Substitutions in a minibinder against a Planctomycetia thioredoxin

The binder covered a surface of Planctomycetia thioredoxin made up of an N-terminal helical segment, a helix near the middle of the sequence and a loop further along the chain. This surface presented exposed nonpolar side chains alongside polar and positively charged ones. All structures and effects on binding were computed, and none was measured.

Target sequence: MSVAMFGCDRSESPSANEKVRRNGVTPAQLTDANFQREVIESELPVLVDMWAPWCQPCIAMKPTIRELAAELSGEAKVAEVNIEENPFIKEKYNIDKYPMLLIFVDGKEAERLVGLKSKKYLNDALQVYIRDQTRAER

Starting design, 87 residues: GMEEKVRELIRELKEFREHFREWRRGRHREVSEDEIFAEVYALMMELLNIASDLEIEPPPATDVEVNLDNMDDVLTEMIEYLERILQ

Predicted complex (target, then binder):
Amino acid sequence: MSVAMFGCDRSESPSANEKVRRNGVTPAQLTDANFQREVIESELPVLVDMWAPWCQPCIAMKPTIRELAAELSGEAKVAEVNIEENPFIKEKYNIDKYPMLLIFVDGKEAERLVGLKSKKYLNDALQVYIRDQTRAER
Amino acid sequence: GMEEKVRELIRELKEFREHFREWRRGRHREVSEDEIFAEVYALMMELLNIASDLEIEPPPATDVEVNLDNMDDVLTEMIEYLERILQ
């Protein structure tokens, strides 16, 4: 295993991952069939991770996406889709660069993020729309 | 603290860079190309998290599409970036 060959485990300690999974919330698994229900009809902002099995940087971000899903539960939905298995999503949103993440608000693409992003970066990007939604509901 | 995290990441990057050079020369044949790319991107994520925690811009190397021809240069740029943080 490549990570073990170079010293410390790349992931945080098992207890850190265990804390994130305590609430049981994981990224929603999107398909061409459920995208309408899970994203377009969502009342929360939705972060969608567009990934592919051949995309190593996409794979490298998966722990970050998992942590965000648990941490933002109730404020934003965090989801992922394998674009190799879901050609209609890929074509509809012109997914042609990787990694790519989209933020949806009220069923519309509000932001398009390209490249590796830290957890803080993604959280900050989502907070704009979480805050706006709270303000609108007042 | 953060200085220790930066020093450790530098050490890991240097070790991986030497491992990659050996791998390119035909050593470590049990290690796949996919495993090589998984490691460089795991190290990039660590660097991005450090840069984010320090509220500084990450180096251009984190926006580069990595391939076998540029990987040594990418790793070297990441090392040099982190070494400047310690200065």

The binder met the target through its first two helices. Each candidate was made from the best design so far, termed the reference, and compared with it.

The first candidate carried E12Y/L48F. Binder Glu12, in helix 1, had formed a salt bridge with target Arg10, and Leu48, in helix 2, had rested on target Leu116. Introducing the pair was predicted to lower binding greatly. The binder shifted, placing Tyr12 against target Cys8 and Arg10 and Phe48 against target Leu116, Lys117 and Ser118. Helix 1 also gained contacts with target Met5, Phe6 and Cys8, so touching more residues did not mean a better fit.

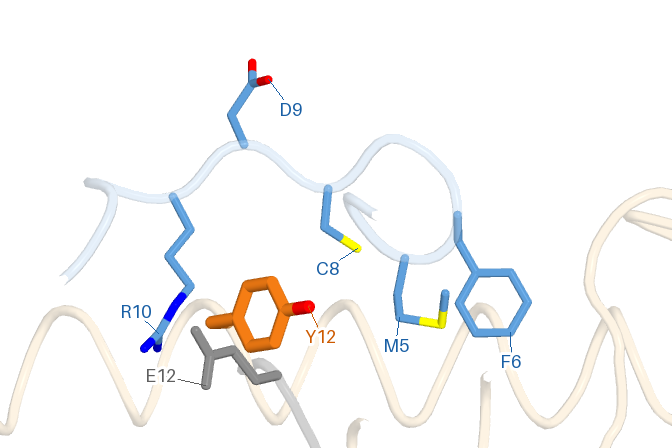
E12Y near target Phe6, Cys8 and Arg10, with the old side chain in gray, the new one in orange and target residues in blue. In every panel, a dashed line is a polar contact in that particular model; some don't hold up in repeat predictions, and the text doesn't count them.

The next candidate, E12D/F37H, shortened the same glutamate and replaced Phe37, which lay against target Gln56 from helix 2. Computed binding was essentially unaltered. Asp12 made no stable target contact, while His37 still met target Gln56. The salt bridge from position 12 therefore seemed dispensable, perhaps because binder Glu39 and Glu46 also paired with target Arg10.

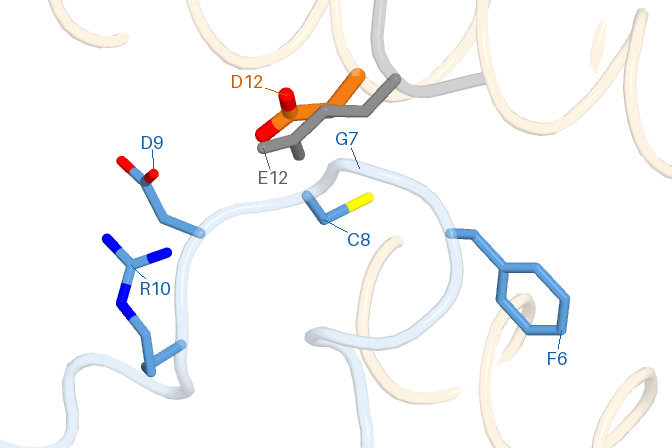
E12D with target Phe6, Cys8 and Arg10.

L43Q/M45W changed two nonpolar residues of helix 2. Leu43 had leaned on target Arg10, and Met45 had contacted target Ala60, Met61 and Leu116. The pair rendered the binder far less potent in the prediction, and no reliable complex emerged. A rigid indole may not fit where flexible methionine did, and glutamine makes a poorer nonpolar contact than leucine, but the two effects were not separated.

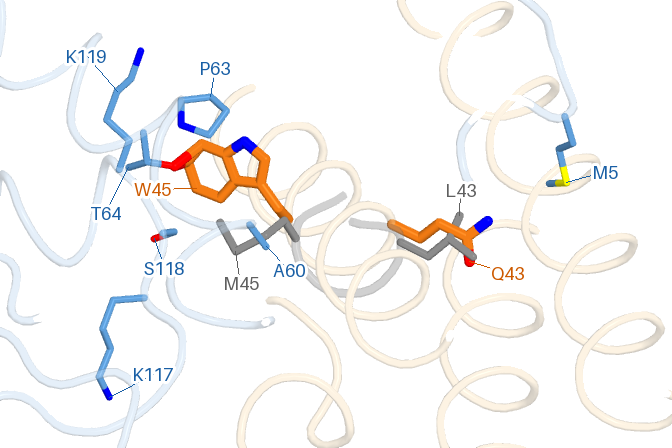
M45W/L43Q with target Met5, Ala60, Thr64 and Lys117.

L48F was then examined alone, replacing the leucine that rested on target Leu116. Relative to the reference, predicted affinity was sharply lowered. The binder could not be placed with confidence, which suggested that this site suited a branched aliphatic side chain better than a larger, flat ring. L48F could thus have accounted for the first candidate's loss without any contribution from E12Y.

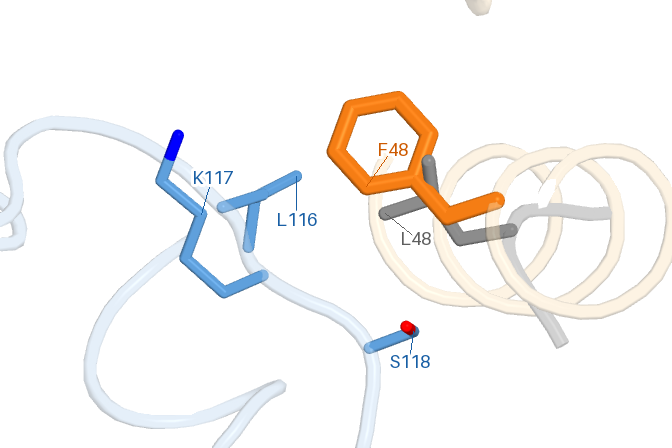
L48F beside target Leu116, Lys117 and Ser118.

E35P/E46P put two prolines into helix 2, where Glu35 had no stable target contact and Glu46 formed a salt bridge with target Arg10. Modelled in complex with the target, the variant was seemingly no different as a binder. Neither proline engaged the target, but the binder moved and its Ser52 gained a hydrogen bond to target Ser118, possibly offsetting the lost bridge. Proline within a helix usually costs stability, which this result did not rule out.

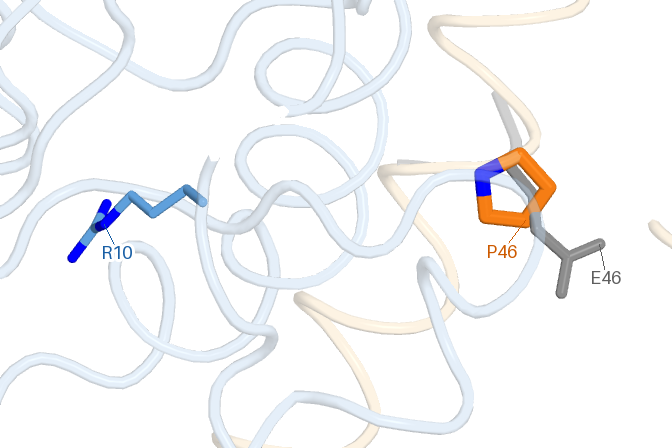
E46P and target Arg10.

H19F replaced a helix 1 histidine that lay against target Phe6. Should the binder carry this substitution, its affinity was expected to hold steady. Phe19 kept the contact and reached target Val3, as did binder Val31. Either ring apparently served as a partner for target Phe6.

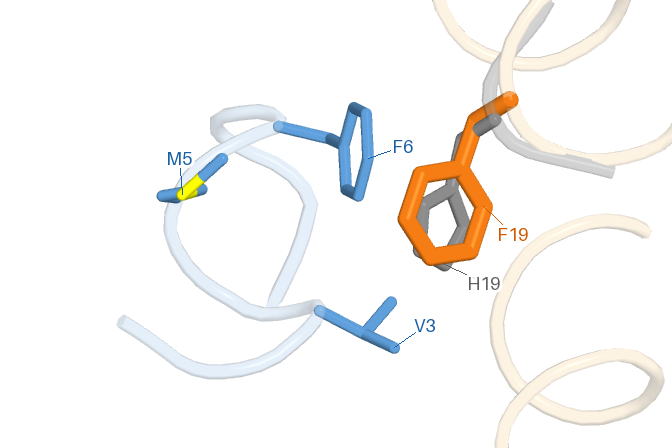
H19F with target Val3, Met5 and Phe6.

E15M/E39L exchanged two acids for nonpolar residues. Glu15, in helix 1, had grazed target Phe6, and Glu39, in helix 2, had paired with target Arg10. Introducing both was predicted to lower binding. The binder shifted, Met15 found no lasting partner, and Leu39 met target Met1. Loss of the charge pair at position 39 was a plausible cause, although it was not isolated.

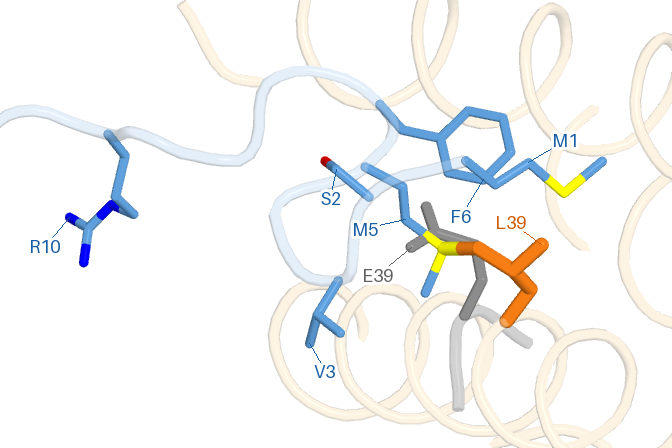
E39L with target Met1, Phe6 and Arg10.

E12P/Y41K altered Glu12, a partner of target Arg10, and Tyr41, which lay across target Gln56, Pro57 and Leu116 from helix 2. Computed binding was much weaker. No dependable arrangement of the two proteins was obtained. Lysine probably could not replace the broad ring against this largely nonpolar patch, and proline may also have disturbed helix 1.

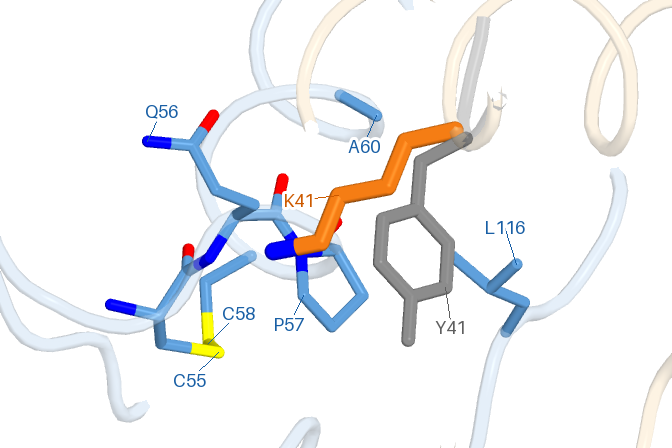
Y41K, laid onto the reference pose, with target Gln56, Pro57 and Leu116.

H19F/E46D combined the ring exchange beside target Phe6 with a shortening of Glu46, which had bridged to target Arg10. In the model, this rendered the binder neither more nor less potent. Phe19 stayed against target Phe6, whereas Asp46 only brushed target Arg10. As with proline at this position, the bridge appeared expendable.

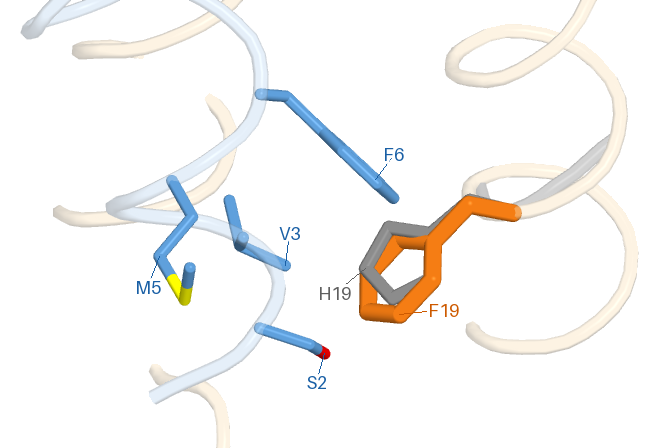
H19F near target Ser2, Val3, Met5 and Phe6.

E15Y/A38F enlarged two peripheral residues: Glu15 had lightly touched target Phe6, and Ala38, in helix 2, had lightly touched target Gln56. Relative to the reference, predicted affinity was neither raised nor lowered. In a shifted complex, Tyr15 met target Val3 and Cys8, and Phe38 met target Ile59 and Ala60. Binder His28, Val31 and Ile36 reached target Phe6, but binder Met45 lost target Ala60, so gains and losses may have cancelled.

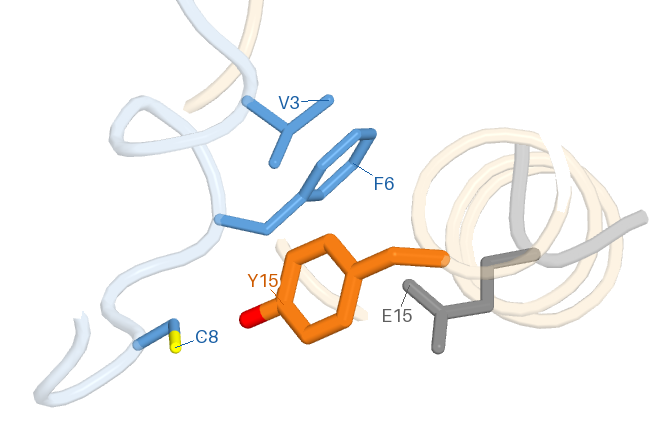
E15Y with target Val3, Phe6 and Cys8.

E35S replaced a glutamate that had no persistent target contact. The modelled variant was seemingly as strong a binder as the reference. Ser35 made only a glancing contact with target Phe6, consistent with a position that contributed little to the interface.

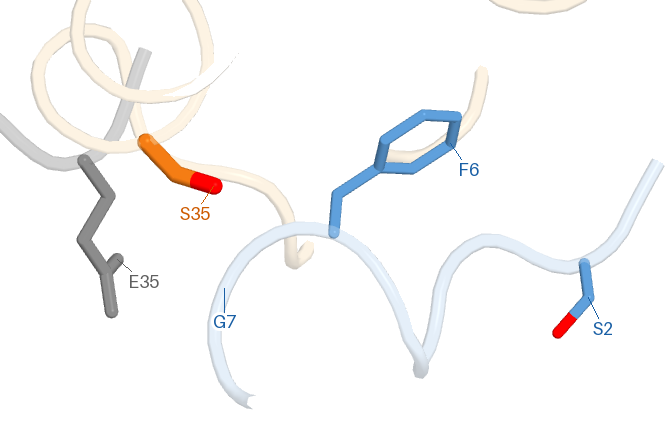
E35S near target Ser2, Phe6 and Gly7.

F37E/S52A changed two well-separated sites on helix 2. Phe37 had contacted target Gln56, and Ser52 had grazed target Ser118 and Lys120. With both substitutions, affinity was expected to rise, and this candidate became the reference. Glu37 remained against target Gln56, and Ala52 settled against target Lys120. Glutamate may suit a polar neighbour, and a methyl group may suit the aliphatic part of lysine, but neither substitution could be credited alone.

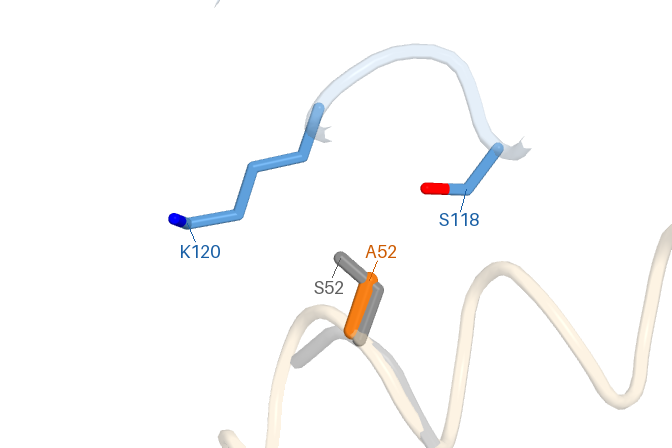
S52A beside target Ser118 and Lys120.

On this new reference, Y41L replaced the tyrosine spanning target Gln56, Pro57 and Leu116. Introducing it was predicted to lower binding severely. The model offered no trustworthy complex. Nonpolar character alone was evidently insufficient, probably because leucine lacks the reach and flat face that let an aromatic ring stack on proline.

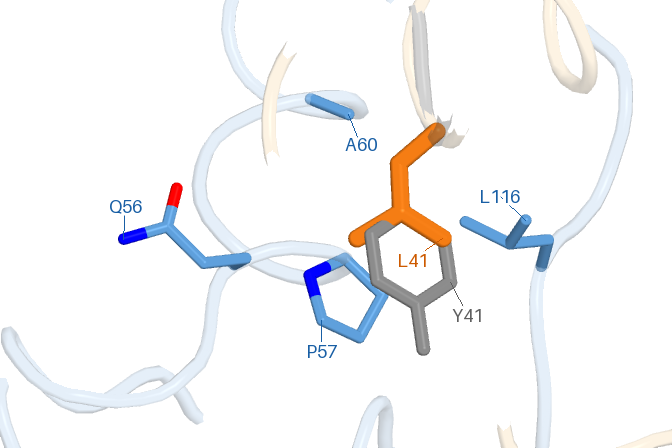
Y41L, laid onto the reference pose, with target Gln56, Pro57, Ala60 and Leu116.

M45F replaced the methionine lodged among target Ala60, Met61 and Leu116. Computed binding was far weaker. The binder's placement became uncertain, as it had in the candidate containing Trp45. Both results suggested that this site needed a slender, flexible side chain and could not accommodate a ring.

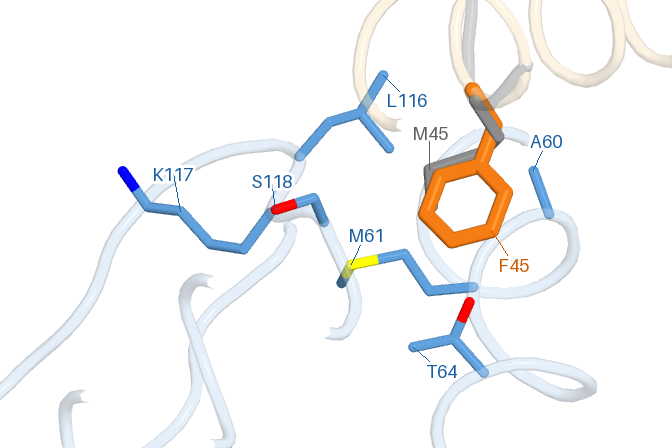
M45F, laid onto the reference pose, with target Ala60, Met61, Thr64 and Leu116.

A38H/Y41W enlarged both Ala38, at the edge of target Gln56, and Tyr41, over target Gln56, Pro57 and Leu116. The pair rendered the binder much less potent in the prediction. Trp41 kept the tyrosine's partners and His38 reached target Ile59, but the binder moved, bringing its Leu48 against target Lys117 and Ser118. The larger indole may have displaced helix 2.

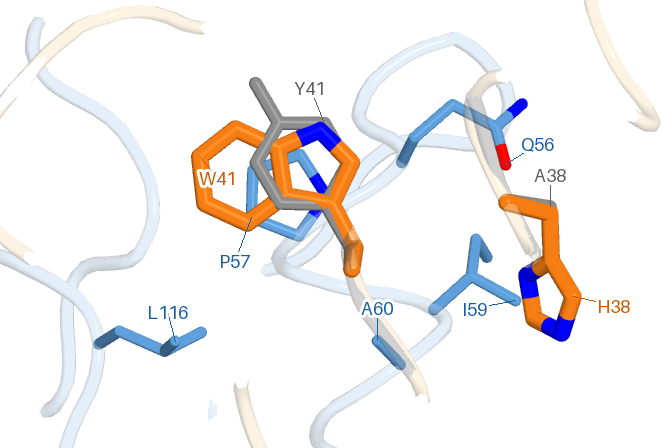
Y41W/A38H with target Gln56, Pro57, Ile59 and Leu116, the reference binder laid onto the new pose.

A38H/Y41F made the same change next to target Gln56 but removed only the hydroxyl of Tyr41. Relative to the reference, predicted affinity was lowered, though less than with tryptophan. His38 contacted target Ile59 and Ala60, while Phe41 retained target Gln56 and Pro57 but lost Leu116. Since the two candidates shared His38, phenylalanine appeared to fit better than tryptophan. The remaining deficit could have come from either the histidine or the missing hydroxyl.

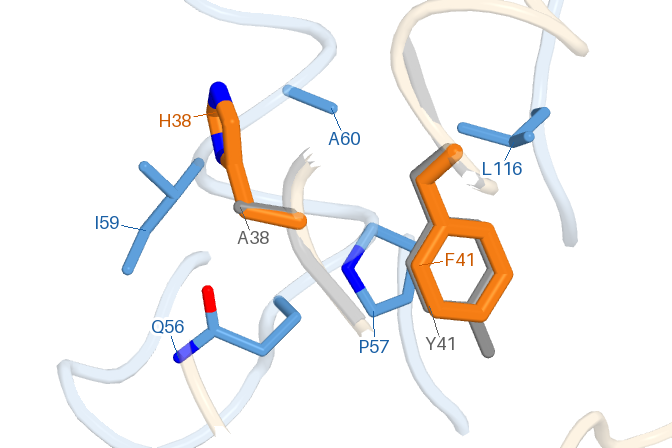
Y41F/A38H with target Gln56, Pro57, Ala60 and Leu116, the reference binder laid onto the new pose.

A52G removed the methyl group that rested on target Lys120. Modelled in complex with the target, the variant was seemingly a stronger binder, and it became the reference. Gly52 only skimmed target Ser118 and Lys120, but binder Met45 gained target Thr64, and binder Asn49 formed a hydrogen bond to target Thr64 and contacted target Ser118. Removing the side chain may have let this part of helix 2 settle closer, so alanine's contact with the lysine was apparently not needed.

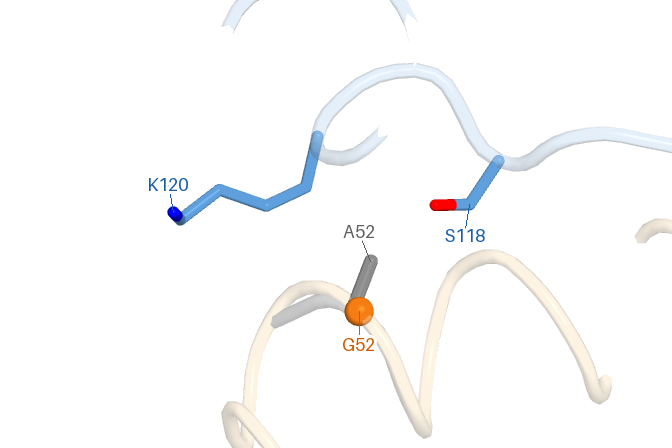
A52G beside target Ser118 and Lys120, the reference binder laid onto the new pose.

This candidate was the best overall. It differed from the start by F37E/S52G, had a confidently modelled interface and was predicted to bind far better.

Final design: GMEEKVRELIRELKEFREHFREWRRGRHREVSEDEIEAEVYALMMELLNIAGDLEIEPPPATDVEVNLDNMDDVLTEMIEYLERILQ

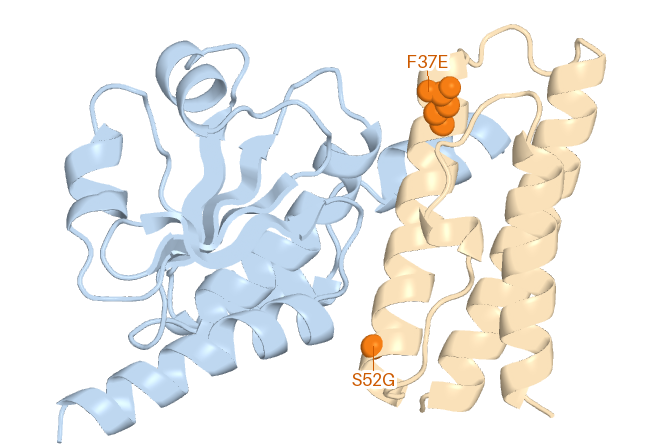
The final complex, with the target in pale blue, the binder in pale orange and the side chains that differ from the start as orange spheres.

The predictions favored a closely fitted core on binder helix 2: tyrosine at 41 over target Gln56 and Pro57, flexible methionine at 45 among target Ala60, Met61, Thr64 and Leu116, and leucine at 48 on target Leu116. They disfavored rings at 45 and 48, and every replacement tried at 41, although only leucine was tested there alone. Binder Met44 also contacted target Leu116 but was never varied.

Next to this core, the predictions favored glycine at 52, with binder Asn49 hydrogen bonding to target Thr64 and the backbone of target Lys119, and binder Glu55 lying against target Lys120. Glutamate at 37 was carried forward, but its own contribution was unresolved. At the target's N-terminus, they supported rings at binder positions 16 and 19 against target Phe6 and, tentatively, keeping binder Glu39 and Leu43 against target Arg10. The salt bridges from positions 12 and 46 could each be lost at little predicted cost, and added bulk at the periphery brought new contacts without a predicted gain.